Changing a nanobody against a bacterial DNA alkylation repair protein

The target is a bacterial DNA alkylation repair protein, possibly a single domain of it: MARHPQPRRARASVVPFVYLLPDHINPAAIEASCLALIRRPERFAKTAVGWILREMSRHNELLVKQFLDRNIQYFSAESLNNAAKYFDKDTRSHYRALRRS

Starting nanobody, numbered sequentially along the chain: QVQLQESGGGLVQAGGSLRLSCAKSGRPGLLLLMGWFRQAPGKEREFVAAIFWILGYTNYADSVKGRFTILRDKGMNTAYLQMNSLEPEDTAVYYCAALIVLEDSDEPYVFWGQGTQVTVSS

Backbone model:
């Protein structure tokens, strides 16, 4: 047991934050924040976008698809898989193909 | 280690004002959100206010809208909660929280401050 105590995972610890995103924050603000982050080269910036879009897709799938359509060139395979986790199989395959083209 | 250093609490008369601060230091990471929750004795912790770090968008609980303002200083990695028109029902321990993606992590984590007592007397 040589590891430091981990901080609480976002899902368990941030439920109030997560559930506030679709109800209390303008979708345009979320989209603008994701756009600023996804254009950065750092892995963790792309990871953050993937996580945000995944949670948003539970409430606004169309918004997430539109963001992917316009910004697919900036996604890593990892960030796309995260963002699309709750999409059906055909939709996930579509975006994976679109990213590679 | 990520550290959240809180300050600014205390005792104030009803109608008064206080300003809380919360400064993030320690391990580098991408700060996504900063905000406050509060917990009165015998009650569950409740959301107060939050600010999205990159673009500064804010969100407030209905009970504090118009009275509280959350602000950020990106250069100091510090959020402030300006609390005006305080009422005895605002009495609680106020906890700063931050949502951060660490450079070596695949997902964000929540970090909590130690809590700051705010007491509003009549």
């Amino acid at each position: 047991m040589a590891r430091h105590p981990q901080p609480r995972r976002a899902r368990a610890s941030v439920v109030p934050f997560v559930y506030l995103l679709p109800d209390h924050i303008n979708p345009a603000a979320i989209e603008a924040s994701c756009l600023a982050l996804i254009r950065r080269p750092e892995r963790f910036a792309k990871t953050a976008v993937g996580w945000i879009l995944r949670e948003m897709s539970r409430h606004n799938e169309l918004l997430v698809k539109q963001f992917l359509d316009r910004n697919i060139q900036y996604f890593s395979a990892e960030s796309l898989n995260n963002a699309a986790k709750y999409f059906d199989k055909d939709t996930r395959s579509h975006y994976r193909a679109l990213r590679r083209s | 280690q990520v550290q959240l250093q809180e300050s600014g609490g205390g005792l104030v008369q009803a109608g008064g004002s206080l300003r809380l601060s919360c400064a993030k230091s320690g391990r580098p990471g991408l700060l996504l959100l900063m905000g406050w929750f509060r917990q009165a004795p015998g009650k569950e912790r409740e959301f107060v206010a939050a600010i999205f770090w990159i673009l500064g968008y804010t969100n407030y609980a209905d009970s504090v809208k118009g009275r509280f303002t959350i602000l950020r200083d990106k250069g100091m990695n510090t959020a402030y909660l300006q609390m005006n028109s305080l009422e005895p029902e605002d009495t609680a321990v106020y906890y700063c929280a931050a949502l951060i993606v660490l450079e070596d992590s695949d997902e964000p984590y929540v970090f909590w401050g130690q809590g700051t007592q705010v007491t509003v007397s009549s």

All structures and binding outcomes here were computed from a model of each variant's interface, and none was measured.

1. The first variant changed the binder's L to E at position 33 (CDR1), I to E at 54 (CDR2) and D to T at 106 (CDR3). It was predicted to bind better and became the best design so far. The pose shifted, but E33 still lay against target F17. E54 kept the contact with target L37 and added A36 and a salt bridge to R40. T106 gave up a salt bridge to target R43 but removed a negative charge beside target E78. Better charge matching plausibly helped, though no change was tested alone.

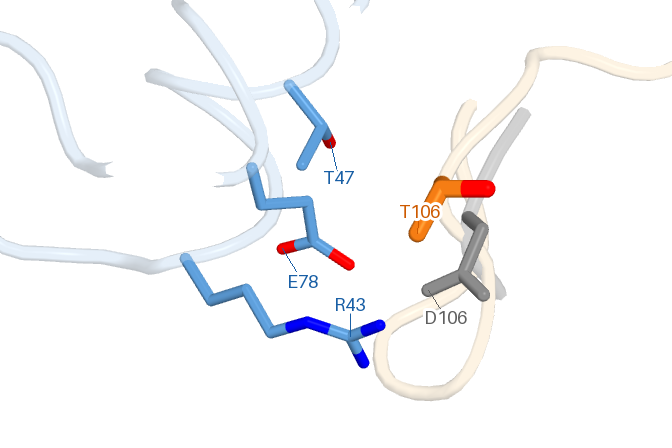
D to T at binder position 106 with target R43, T47 and E78; close-ups show the old side chain in gray, the new in orange and the target in blue. The close-ups each come from a single predicted structure, whose polar contacts are dashed; a bond that most other predictions lack is treated as absent in the text.

2. Changing E to G at position 33, A to V at 98 and F to V at 111 was predicted to weaken binding. Without a side chain, G33 only grazed target F17, and V98 reached it no better than alanine had. V111 lost target P7. The pose moved, and binder P108 lost its backbone hydrogen bond to target A10.

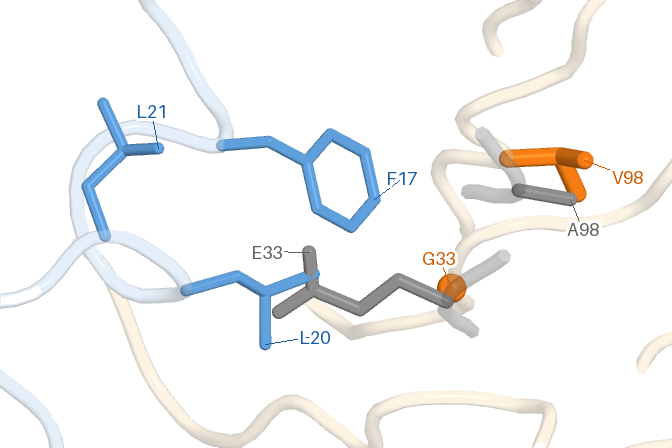
E to G at position 33 and A to V at 98, with target F17, L20 and L21.

3. With T to K at position 106 and P to L at 108, both in CDR3, the modelled interface deteriorated sharply. T106 had rested on target E78, and P108 on A10 and W51. The variant could not be placed reliably, so there were no new contacts to explain the result.

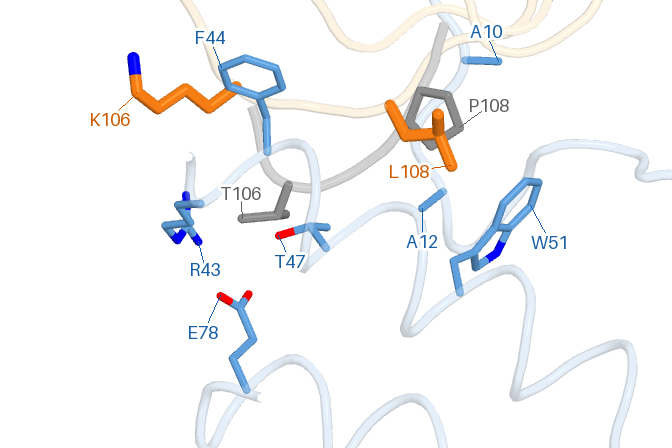
P to L at position 108 and T to K at 106, with target A10, R43, W51 and E78.

4. Next came F to M at position 52 in CDR2 and Y to D at 109 in CDR3. Binding was predicted to strengthen, and both changes were carried forward. F52 had touched target I30, whereas the flexible methionine also reached V18, Y19 and A29. D109 traded packing along target P7 and R8 for a salt bridge to R9, in an arginine-rich stretch that should suit an acid. Binder E33 gained a hydrogen bond to the target's Y19 backbone, although CDR3 lost backbone bonds to target R8 and A10.

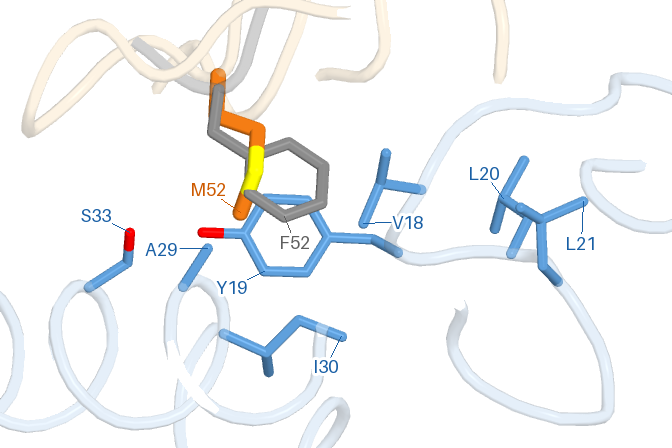
F to M at position 52, with target V18, Y19, A29 and I30.

5. This variant changed R to L at position 27, E to Y at 103 and F to M at 111, and was predicted to bind more weakly. L27 removed a positive charge near target R9 but found no lasting contact, and neither did M111. E103 had packed on target F44 and hydrogen bonded to R43 through its own backbone, while Y103 hardly reached either. That loss may have outweighed any relief from repulsion.

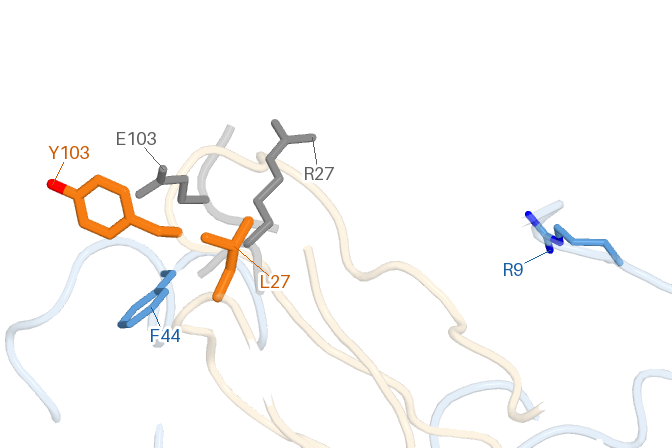
E to Y at position 103 and R to L at 27, with target R9 and F44.

6. Changing L to I at position 32 and E to L at 33 left predicted binding about the same, so neither was kept. I32 held target A48 but lost Y19. L33 could not make glutamate's hydrogen bonds to the target's V18 and Y19 backbone, and packed on F17 and L21 instead. The shifted pose may have compensated, with binder F47 meeting target L20 and binder N59 bonding to the backbone of target H24.

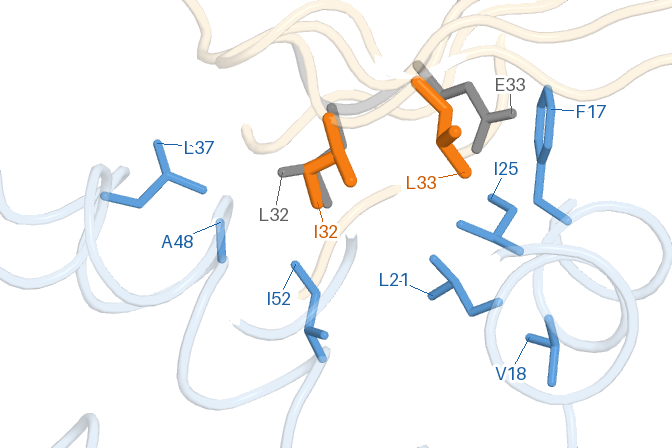
E to L at position 33 and L to I at 32, with target F17, V18, L21 and A48.

7. After L to A at position 30 and L to Q at 99, the binder was predicted to bind much worse. In CDR1, L30 had covered target L37, F44 and A45, but alanine reached only F44. In CDR3, L99 had covered target F17, Y19 and L20, but polar glutamine kept only F17. Both changes gave up hydrophobic packing, the likely cost.

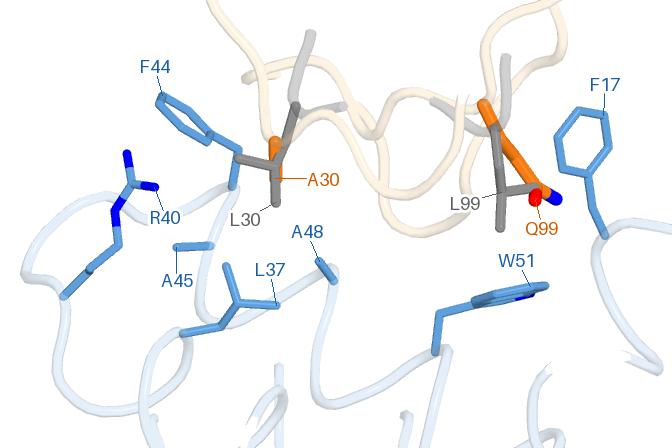
L to A at position 30 and L to Q at 99, with target F17, L37, F44 and A45.

8. The changes were P to A at position 28, M to F at 52 and D to N at 109. The modelled interface deteriorated greatly. P28 had only brushed target F44, so little contact was at stake there. F52 kept target V18 but lost Y19, A29 and I30. N109, similar in shape to aspartate but uncharged, lost target R9 altogether. This echoed variant 4 without separating positions 52 and 109.

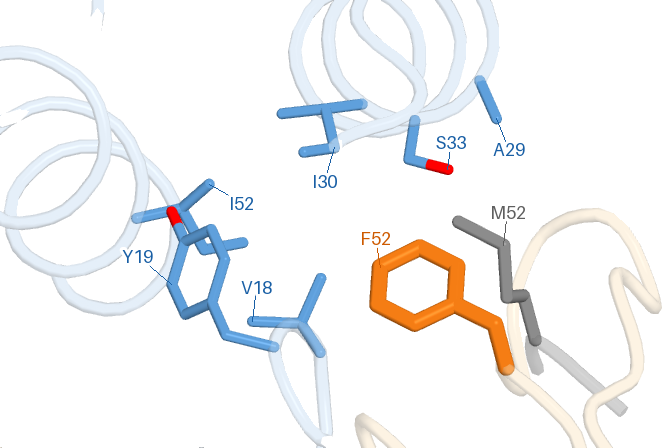
M to F at position 52, with target V18, Y19, A29 and I30.

9. Within CDR3, E to D at position 103, S to R at 105 and P to D at 108 were predicted to weaken binding. D103 stayed on target F44 but lost the hydrogen bond to R43. R105 put a positive charge near that same arginine and gained no firm contact. D108 remained against target W51, probably a poor partner for an acid, and binder E107 slipped off that ring.

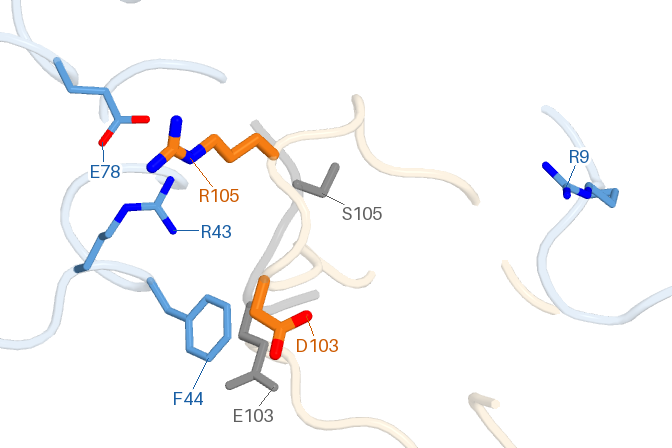
E to D at position 103 and S to R at 105, with target R43, F44 and E78.

10. A variant with E to F at position 33, P to L at 108 and V to M at 110 was predicted to bind far more weakly. The pose shifted. F33 touched target L20 in place of the packing and hydrogen bonds along F17 to Y19. M110 moved to target P16, losing valine's backbone bond to A10. L108 kept target W51 and added F17, evidently too little to compensate.

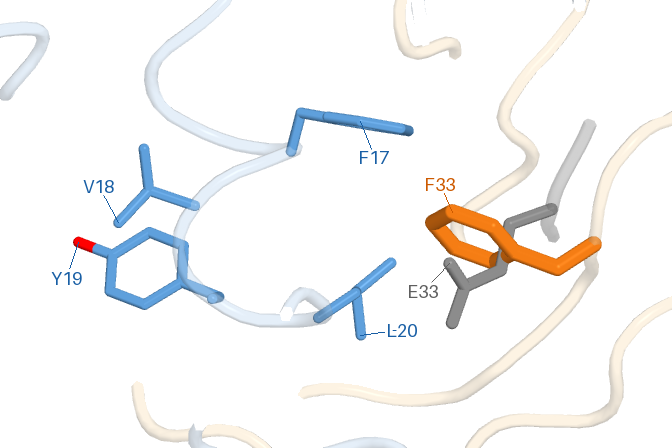
E to F at position 33, with target F17, V18, Y19 and L20.

11. With T to G at position 106, E to T at 107 and D to Y at 109, the design was predicted to bind worse. G106 moved its backbone hydrogen bond from target N82 to T47. T107 lost both the packing on target W51 and the salt bridge to R54, while Y109 replaced the R9 salt bridge with packing on R11. Removing acids that faced arginines was the likeliest cause.

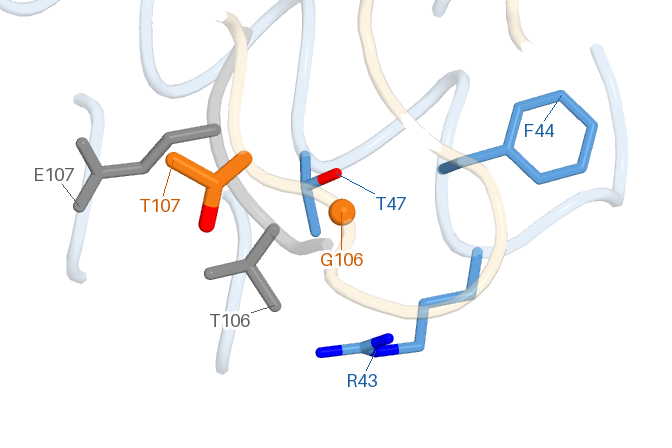
T to G at position 106 and E to T at 107, with target R43, F44 and T47 and the old binder overlaid on the new pose.

12. Changing E to Y at position 33 and E to I at 54 was predicted to weaken binding greatly. In a shifted pose, Y33 kept target F17 but lost the bonds to the V18 and Y19 backbone, suggesting again that an aromatic ring fitted poorly here. I54 still packed on target L37 but could not pair with R40.

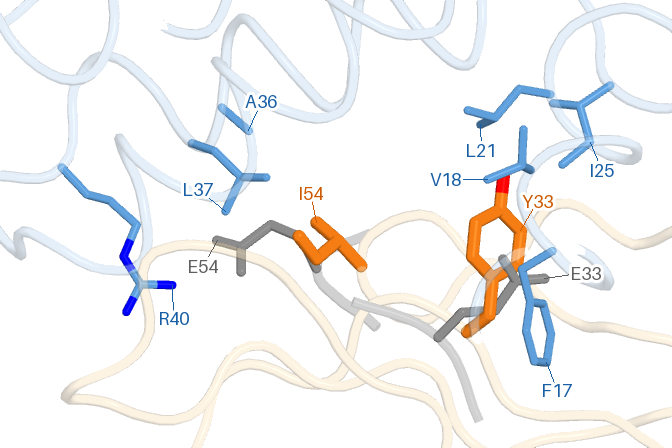
E to Y at position 33 and E to I at 54, with target F17, V18, L37 and R40.

13. Here L became S at position 32, L became Y at 99 and V became I at 110. The modelled interface was much worse. Small, polar S32 lost target Y19 and only skimmed A48. The bulkier Y99 kept target F17 but exchanged Y19 and L20 for P16 and W51. I110 held target V15 but lost A12 and the backbone bond to A10. Any of these could have contributed.

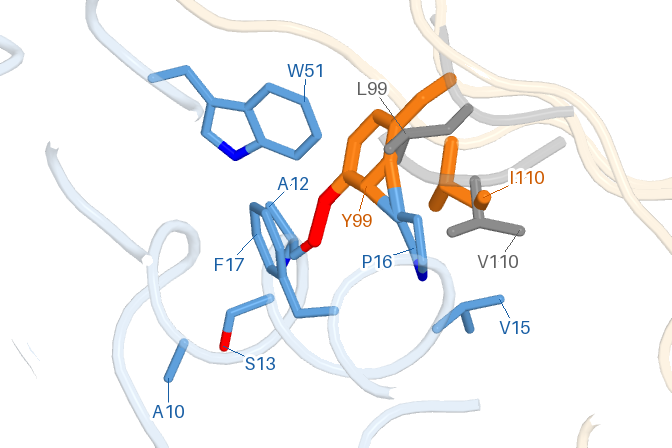
L to Y at position 99 and V to I at 110, with target A10, V15, F17 and W51.

14. The combination of L to I at position 32, V to I at 101 and L to F at 102 was predicted to bind more tightly, and it became the best design so far. I32 kept target A48 and swapped Y19 for F17. The slightly larger I101 added target F44 to T47 and A48, while F102 made only glancing contact. Framework F47 gained target V18 and H24 as framework F37 lost V15 and F17. Fuller packing at 101 is a reasonable explanation, but it was not isolated.

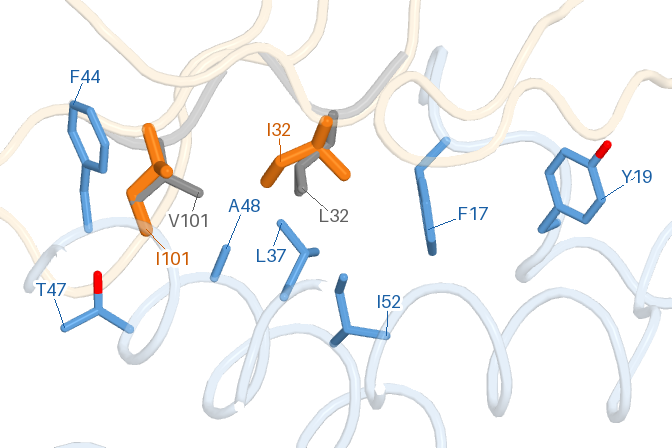
L to I at position 32 and V to I at 101, with target F17, F44, T47 and A48.

15. With G to S at position 29, L to Y at 55 and T to S at 58, predicted binding weakened. Positions 29 and 58 stayed at the fringe of the interface. In CDR2, L55 had lain along a target helix at A32, S33 and A36. Tyrosine lost A36, and binder Y57 lost target A32 while gaining a hydrogen bond to N26. Leucine may have fitted those small residues better.

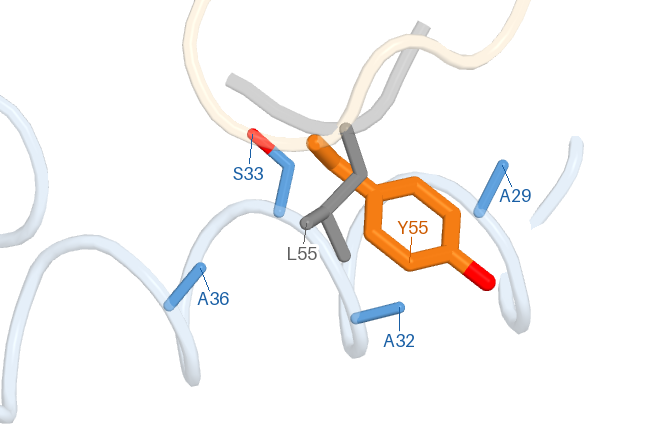
L to Y at position 55, with target A29, A32, S33 and A36.

16. Changing E to L at position 33, M to F at 52 and D to Y at 109 was predicted to make binding far worse. The pose shifted, and L33 kept target F17 without glutamate's backbone bonds. F52 held target I30 but traded F17, Y19 and A29 for L21 and I25. Y109 lost the salt bridge to target R9. Since L33 had been tolerated in variant 6, positions 52 and 109 may have mattered more.

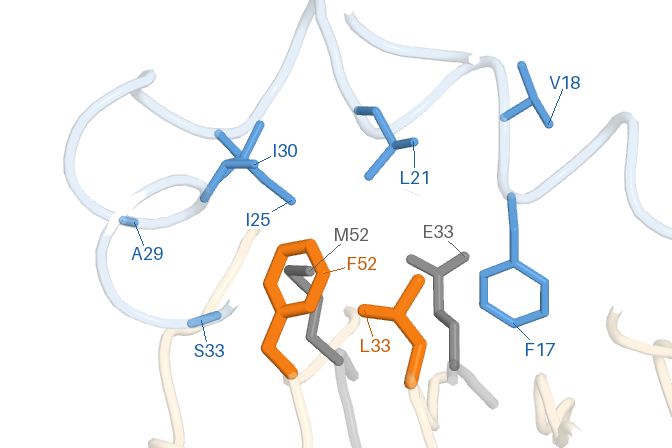
M to F at position 52 and E to L at 33, with target F17, L21, I25 and I30.

17. With E to I at position 54 and E to S at 107, the modelled interface deteriorated severely. I54 kept target L37 but lost the salt bridge to R40. S107 lost the bridge to target R54 and scarcely reached W51. Binder L30 also came away from target L37. The result again suggested that these arginines favored acidic partners.

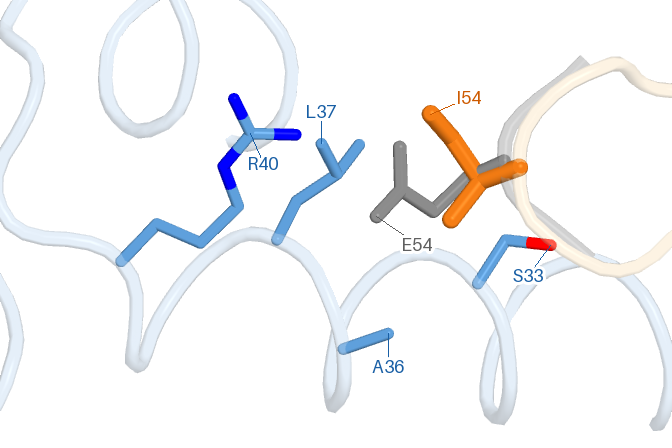
E to I at position 54, with target S33, A36, L37 and R40.

The best design overall was variant 14, which included the changes from variants 1 and 4. It was predicted to bind far better than the starting nanobody, with a confidently modelled interface: QVQLQESGGGLVQAGGSLRLSCAKSGRPGLLIEMGWFRQAPGKEREFVAAIMWELGYTNYADSVKGRFTILRDKGMNTAYLQMNSLEPEDTAVYYCAALIIFEDSTEPDVFWGQGTQVTVSS

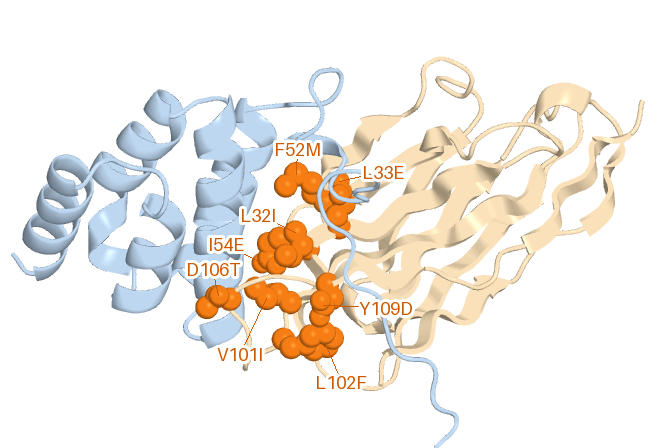
The whole final complex, with the target in pale blue, the binder in pale orange and side chains that differ from the start as orange spheres.

For this target, the predictions favored aliphatic side chains on the hydrophobic surface and acids facing the arginines, though every preference was inferred from combined changes. Binder L30, I32 and I101 covered the target's helical patch from L37 to A48, and L55 lay along A32 to A36. Flexible M52 spanned target F17, Y19, A29 and I30, while L99 and P108 sat against W51. Binder E54, E107 and D109 paired with target R40, R54 and R9, respectively. E33 bonded to the target backbone at F17 and V18, and neutral T106 sat beside target E78.

The predictions argued against removing those salt bridges, shrinking binder positions 30 or 32, making 99 polar, or replacing P108 or V110. Aromatic rings at binder positions 33, 52, 55, 99, 103 and 109 also appeared in variants predicted to bind worse, so added bulk was no substitute for matching shape and charge.